The starting design is a 70-residue minibinder that lays its third strand alongside a strand of its target, stringent starvation protein B from Tardiphaga.

Target: MTPSLPRDLRTLAAAMMMLAALTSHAAAQQPCTTDPLAQYAEVRFTLADVARRGLRGRHYYEITFRTSFDGVIVPDAQRAKYPEEMTFVLQHQFERLNVTADRFSVNLWFKGIKSRVTVPFNAVTYFVDPSVNDRREFDVGTPARACDRPQSG

Starting design: MSNYKKVKVEIDEEQAKKYGDDKVIVSFSKRVDGTPVFGNLLVSKETYEEYKDTIKEIIANGDYLKLLDD

Folding the sequences together gives this model.
């Protein structure tokens, strides 16, 4: 009979998380936003359309994001060298653009090397379409607190 | 100091072939106010030949529309 200390420690950590969740059982119904990503809705729609149909005409996008924001995935050398911000010029050479409710991922090339890049929309500071002089700036700082859904009533 | 000396450009005709035999991909990196900017532009060979000597300056200034065919 040999107890597994690492597994027992993980079980204790899970139990403590469950206790914290139980103490938060009665979520307060306070003022909040219903969609913390609402400011990015047009960016998400635009990139989803690009993923489905490709770019049209002379459209291309400059996308600037906070490199060290939680959930950003870029090559380690780029993250280490440019920890604050990076800009991608998104034109035809990309593949596997995938857009979800909260992030996008795409294959891009850096000096001939293909890399999978993932950017949460909350990390995006600018989204620019120079072909039509459209520039959108986003407040990347305090995440909005999502509303709790009302239960029955 | 001119920012075009800090622009790095690489040309790729092989990857451009899926878009047409008359295309080239211009891969670049530069800095704008300390922020790195990376891009890959699909350009016709005719446009590349026209701007070959000035292409770093065009990229440094962000004038990419001169390089893009419509």
């Amino acid at each position: 009979m040999t107890p597994s200390l690492p597994r027992d420690l993980r079980t204790l950590a899970a139990a403590m998380m469950m206790l914290a969740a139980l103490t938060s059982h009665a979520a307060a119904q306070q003022p909040c936003t219903t969609d913390p990503l609402a400011q990015y809705a047009e960016v998400r729609f635009t990139l989803a359309d690009v993923a489905r149909r490709g770019l049209r005409g002379r459209h291309y996008y400059e996308i600037t994001f906070r490199t060290s924001f939680d959930g950003v995935i870029v090559p380690d050398a780029q993250r280490a060298k440019y920890p604050e911000e990076m800009t991608f010029v998104l034109q035809h050479q990309f593949e596997r653009l995938n857009v979800t409710a909260d992030r996008f991922s795409v294959n891009l090339w850096f000096k001939g090397i293909k890399s999978r890049v993932t950017v949460p929309f909350n990390a995006v500071t600018y989204f620019v379409d120079p072909s039509v002089n459209d520039r959108r700036e986003f407040d990347v700082g305090t995440p909005a607190r999502a509303c709790d859904r009302p239960q029955s009533g | 100091m001119s920012n075009y000396k800090k622009v790095k450009v690489e040309i790729d005709e092989e990857q451009a072939k899926k878009y047409g035999d008359d295309k080239v991909i211009v891969s670049f990196s530069k800095r704008v106010d300390g922020t790195p900017v990376f891009g890959n532009l699909l350009v016709s060979k005719e446009t590349y030949e026209e701007y070959k000597d000035t292409i770093k300056e065009i990229i440094a200034n962000g004038d990419y529309l001169k390089l893009l065919d419509d």

All structures and binding outcomes here are computed, not measured. Binder P36 and F38 form backbone hydrogen bonds with the target strand at T87 and V89. Binder residues 40–42 follow the target's Q91–Q93 loop, while the binder's tail rests against target R58 and Y60.

The first variant combines L42->V and L65->R. L42 hydrogen-bonds through its backbone to target Q91 and touches H92; L65 meets target R58, Y60 and S131. Modelling suggests far poorer binding. No reliable pose emerges, so contacts cannot explain the loss.

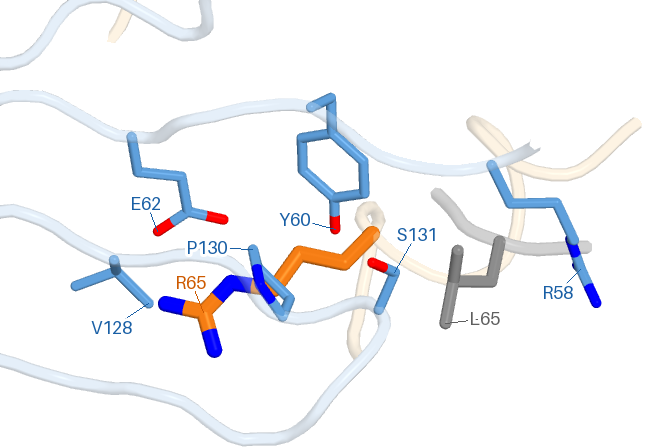
L65->R overlaid on the earlier pose, with the old side chain gray, the new one orange, and target residues including R58, Y60 and S131 blue. Only one of the repeated predictions is pictured each time, with dashes for its possible hydrogen bonds; a bond that most other predictions lack is treated as absent in the text.

I25->R and P36->V replace strand residues that touch target Q93 and target Y82 and M86, respectively. The pair is predicted to strongly disfavor binding. The binder cannot be placed with confidence, leaving the cause open.

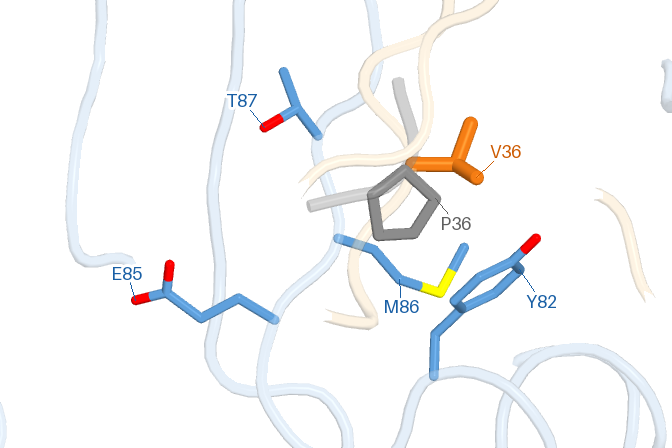
P36->V overlaid on the earlier pose, beside target Y82, E85, M86 and T87.

P36->M comes with F38->R, which replaces a ring nestled among target Q78, Y82, M86, F88 and F110. Predicted affinity is far lower. There is no dependable pose, but burying a charge in this largely nonpolar pocket is plausibly costly.

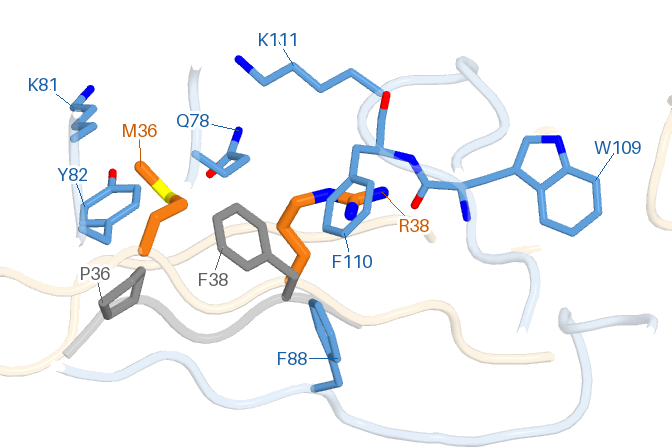
F38->R and P36->M overlaid on the earlier pose, near target Y82, F88 and F110.

N40->H alters a residue that touches target Q93 and hydrogen-bonds to the W109 backbone; D70->E alters a tail contact with target R58. The variant is expected to bind worse. H40 keeps the old contacts, but E70 leaves R58 and binder Q15 loses its hydrogen bond to Q93, either of which may contribute.

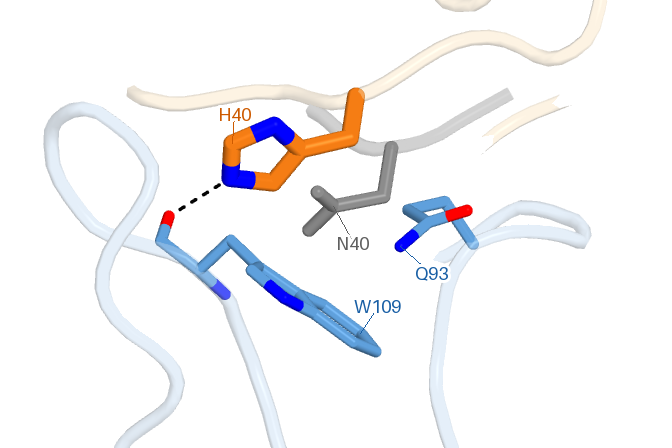
N40->H beside target Q93 and W109.

K8->E and R31->E reverse two strand charges. K8 has no steady partner, and R31 leans on target Y82. The result is likely a tighter binder, and it becomes the working design. E8 forms a salt bridge with target K111, and E31 hydrogen-bonds to Y82. Offering K111 an opposite charge probably helps, though the substitutions are not separated.

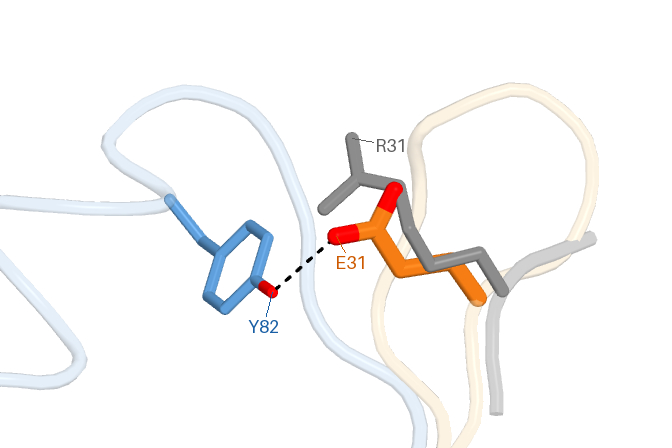
R31->E beside target Y82.

E10->W and G39->V enlarge residues that only graze target K111 and V89, respectively. Modelling points to much poorer binding. W10 reaches target K111 and G112 and V39 presses on V89, but binder F28 loses V89, and binder L41 and L42 lose contacts with Q91. The added bulk may pry neighboring contacts apart.

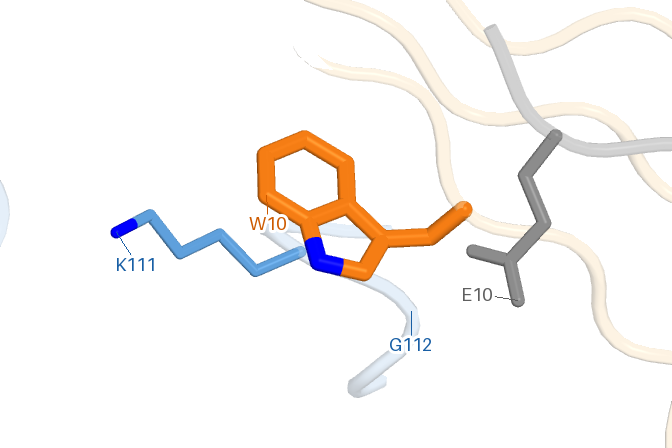
E10->W beside target K111 and G112.

K30->Y changes a residue without a steady partner, while P36->G removes the ring lying against target Y82 and M86. The pair is predicted to favor binding and is carried forward. Y30 only brushes Y82, whereas G36 keeps the backbone bond to target T87 and adds one to E85. Unlike proline, glycine has a backbone NH to donate, which may extend the strand pairing.

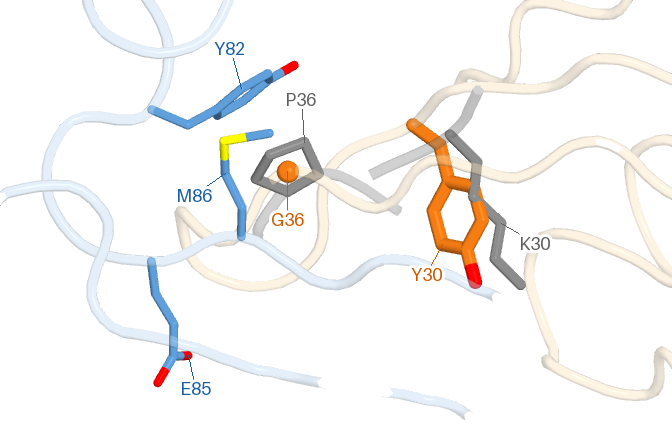
P36->G and K30->Y near target Y82, E85 and M86.

G36->E and L42->R put charges where the third strand meets target E85 and T87 at one end and Q91 and H92 at the other. Computed affinity is far below that of the working design. No trustworthy pose is available to show why.

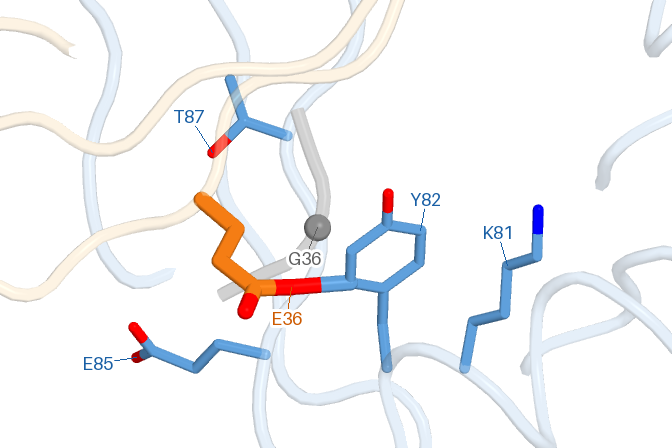
G36->E near target K81, Y82, E85 and T87.

E31->Y changes a contact with target Y82, and L65->Q replaces a leucine now resting on target Y60, P130 and S131. The binder is modelled to bind worse. Y31 stays on Y82, while Q65 hydrogen-bonds to target R58 but leaves P130 and S131. That patch may prefer a nonpolar side chain.

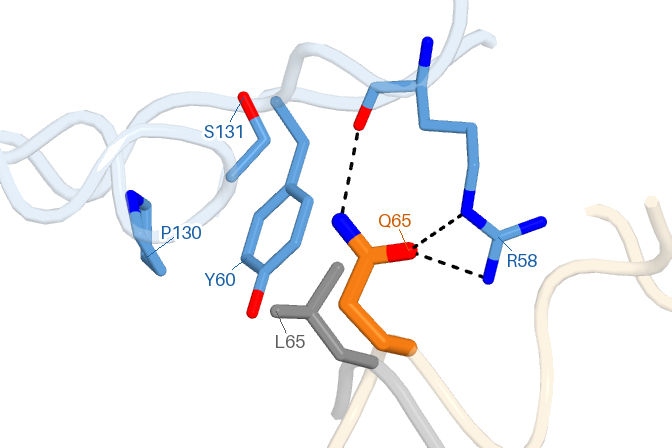
L65->Q among target R58, Y60, P130 and S131.

E31->V revisits the contact with target Y82, alongside D70->H at a residue now just skimming target R58. Predicted binding is neither tighter nor looser, and the working design stays. V31 still touches Y82, and H70 has no steady partner. Neither acid seems essential, which hints that E8 mattered more in the earlier charge reversal.

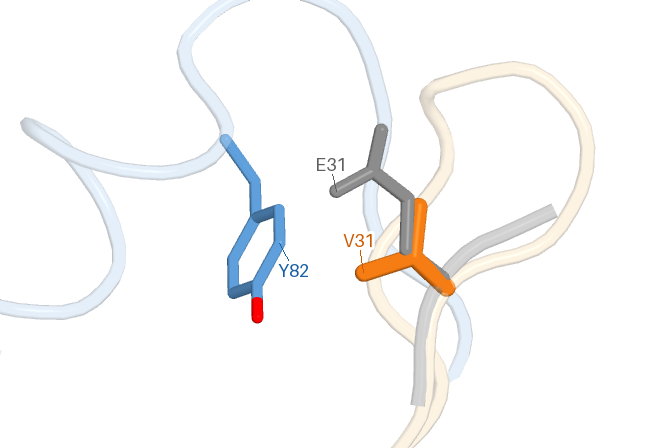
E31->V beside target Y82.

L41->K and L68->F replace leucines that both touch target Q91, with L68 also on Y60. The calculation suggests far poorer binding. The pose shifts, both new residues end up near target H92, and binder F28 and Y64 lose contacts. The leucines probably help seat the binder around Q91.

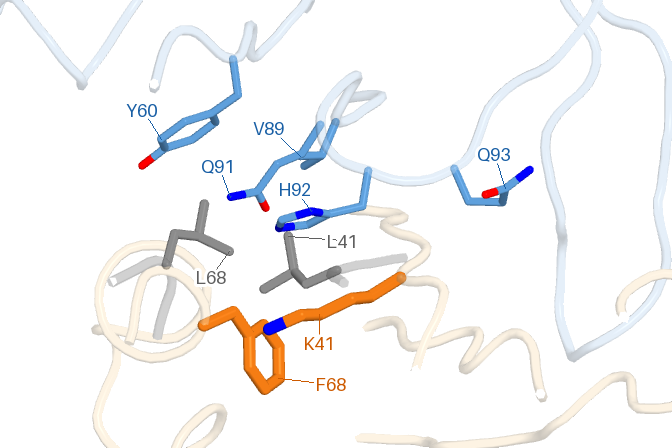
L41->K and L68->F near target Y60, Q91 and H92.

G36->N alters the backbone partner of target E85 and T87, and Y64->M removes a ring lying on target Y60, E62 and V89. Together they strongly disfavor binding in the model. In a shifted pose, N36 lacks the E85 bond and M64 retains only Y60, so both strand and tail appear less well anchored.

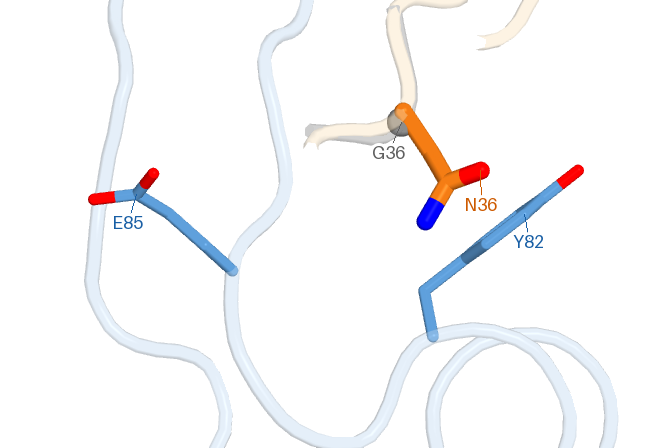
G36->N near target Y82 and E85, with the old binder overlaid on the new pose.

V37->N and G39->Y change residues that rest on target T87 and lightly touch V89, respectively. Expected affinity is much lower. N37 hydrogen-bonds to T87 and Y39 to target E62, but Y39 also occupies V89, which binder F28 and Y64 lose. As with valine, a side chain at position 39 seems to crowd out useful packing.

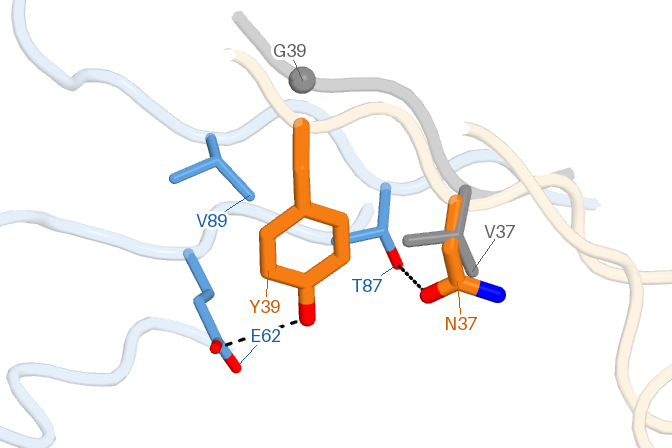
G39->Y and V37->N with target E62, T87 and V89.

I25->V and N40->S shorten two residues touching target Q93, of which N40 also bonds to the W109 backbone. The variant is predicted to bind about the same and is not kept. Both still reach Q93, and a new hydrogen bond from S40 to Q93 may offset the lost one.

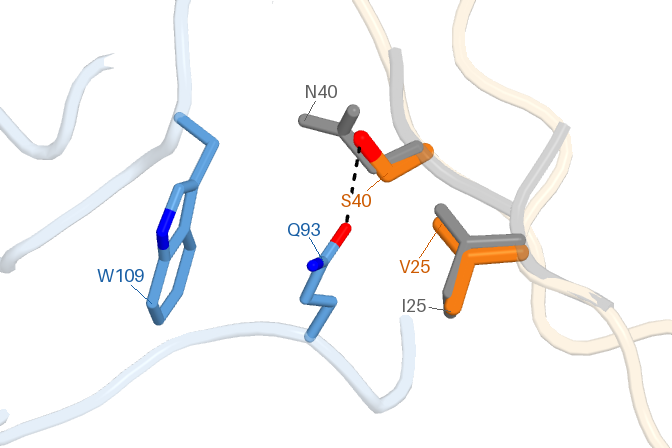
N40->S and I25->V near target Q93 and W109.

Y19->T changes a helix residue loosely touching target H92 and Q93, while G36->M adds a side chain opposite target E85 and T87. This likely makes a far looser binder. T19 has no steady contact. M36 loses the E85 bond and enters the pocket used by binder F38, which loses target Q78 and Y82. The two side chains appear to compete for one space.

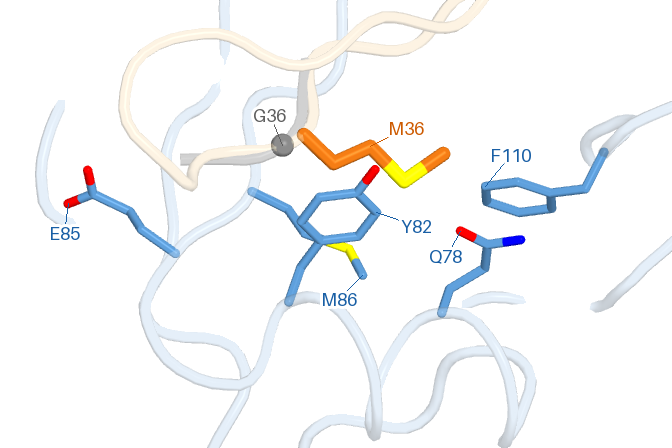
G36->M among target Q78, Y82, E85, M86 and F110.

V32->R, in the second strand, and T54->N, in a loop, replace residues with no steady target contact. Modelling suggests better binding, and both join the working design. R32 makes only glancing contact with target E62 and T87, and N54 has no steady partner. Attraction to the acidic E62 is possible, but the contacts explain little.

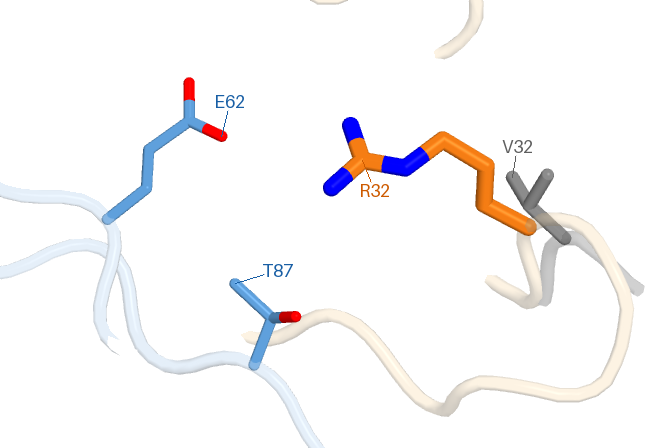
V32->R near target E62 and T87.

E8->L replaces the salt-bridge partner of target K111, and L42->I reshapes the residue at target Q91 and H92. The pair is computed to disfavor binding. I42 keeps the old contacts and adds target Q93, whereas L8 finds no partner, making the missing salt bridge the likelier cause.

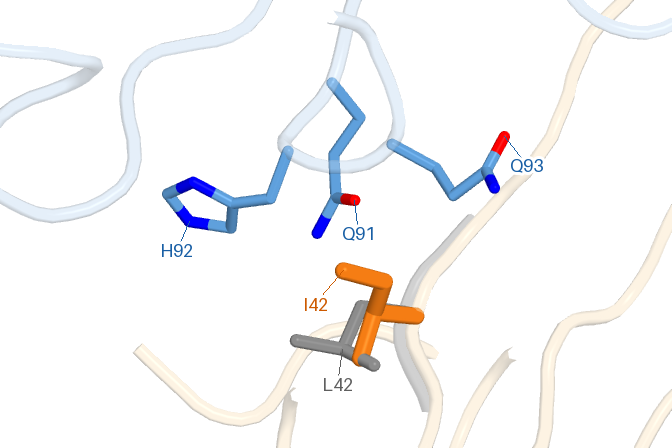
L42->I beside target Q91, H92 and Q93.

F38->K replaces the ring in the target's aromatic pocket, and L42->E the leucine against target H92. Predicted affinity is far lower. Both keep their backbone bonds, and K38 still reaches target F88 and F110, but Q78, Y82 and M86 lose its company. Strand pairing apparently cannot make up for charges at these nonpolar positions.

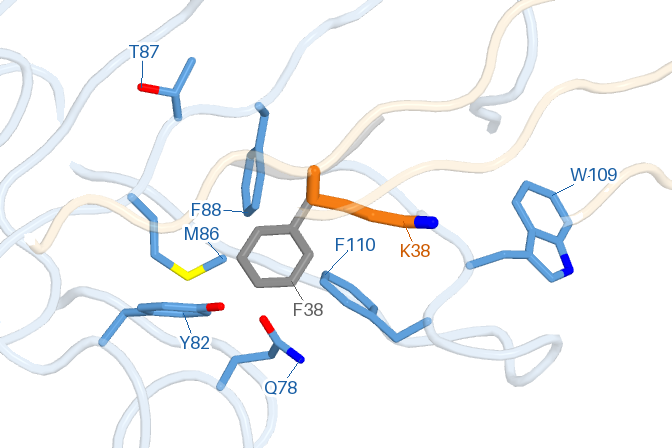
F38->K among target Q78, Y82, M86, F88 and F110.

The best design overall carries K8->E, K30->Y, R31->E, V32->R, P36->G and T54->N. It is predicted to bind far better than the start, with a confidently modelled interface.

Final design: MSNYKKVEVEIDEEQAKKYGDDKVIVSFSYERDGTGVFGNLLVSKETYEEYKDNIKEIIANGDYLKLLDD

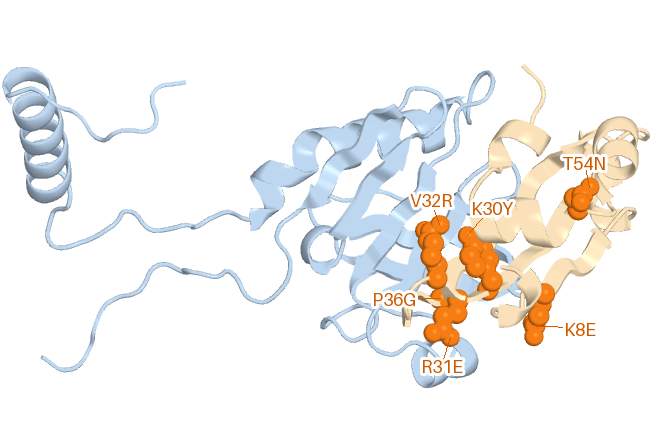
The final complex, with the target pale blue, the binder pale orange and side chains that differ from the start as orange spheres.

Against this target, the predictions favor a binder strand that pairs with target E85, T87 and V89 and sets a phenylalanine, at binder position 38, into the pocket lined by target Y82, M86, F88 and F110. They favor glycine at binder positions 36 and 39, apparently to extend the pairing and leave room for neighbors, and an acid at position 8 facing target K111. Binder leucines 41, 42, 65 and 68, with Y64, cover the surface around target Y60, Q91 and H92. Binder positions 25, 31 and 70 look more tolerant, and position 40 accepts a small polar residue. Because substitutions come in pairs, these individual preferences remain inferences. The predictions argue against charges at binder positions 38, 41 and 42, bulk at 36 and 39, and new hydrogen bonds gained at the expense of existing nonpolar packing.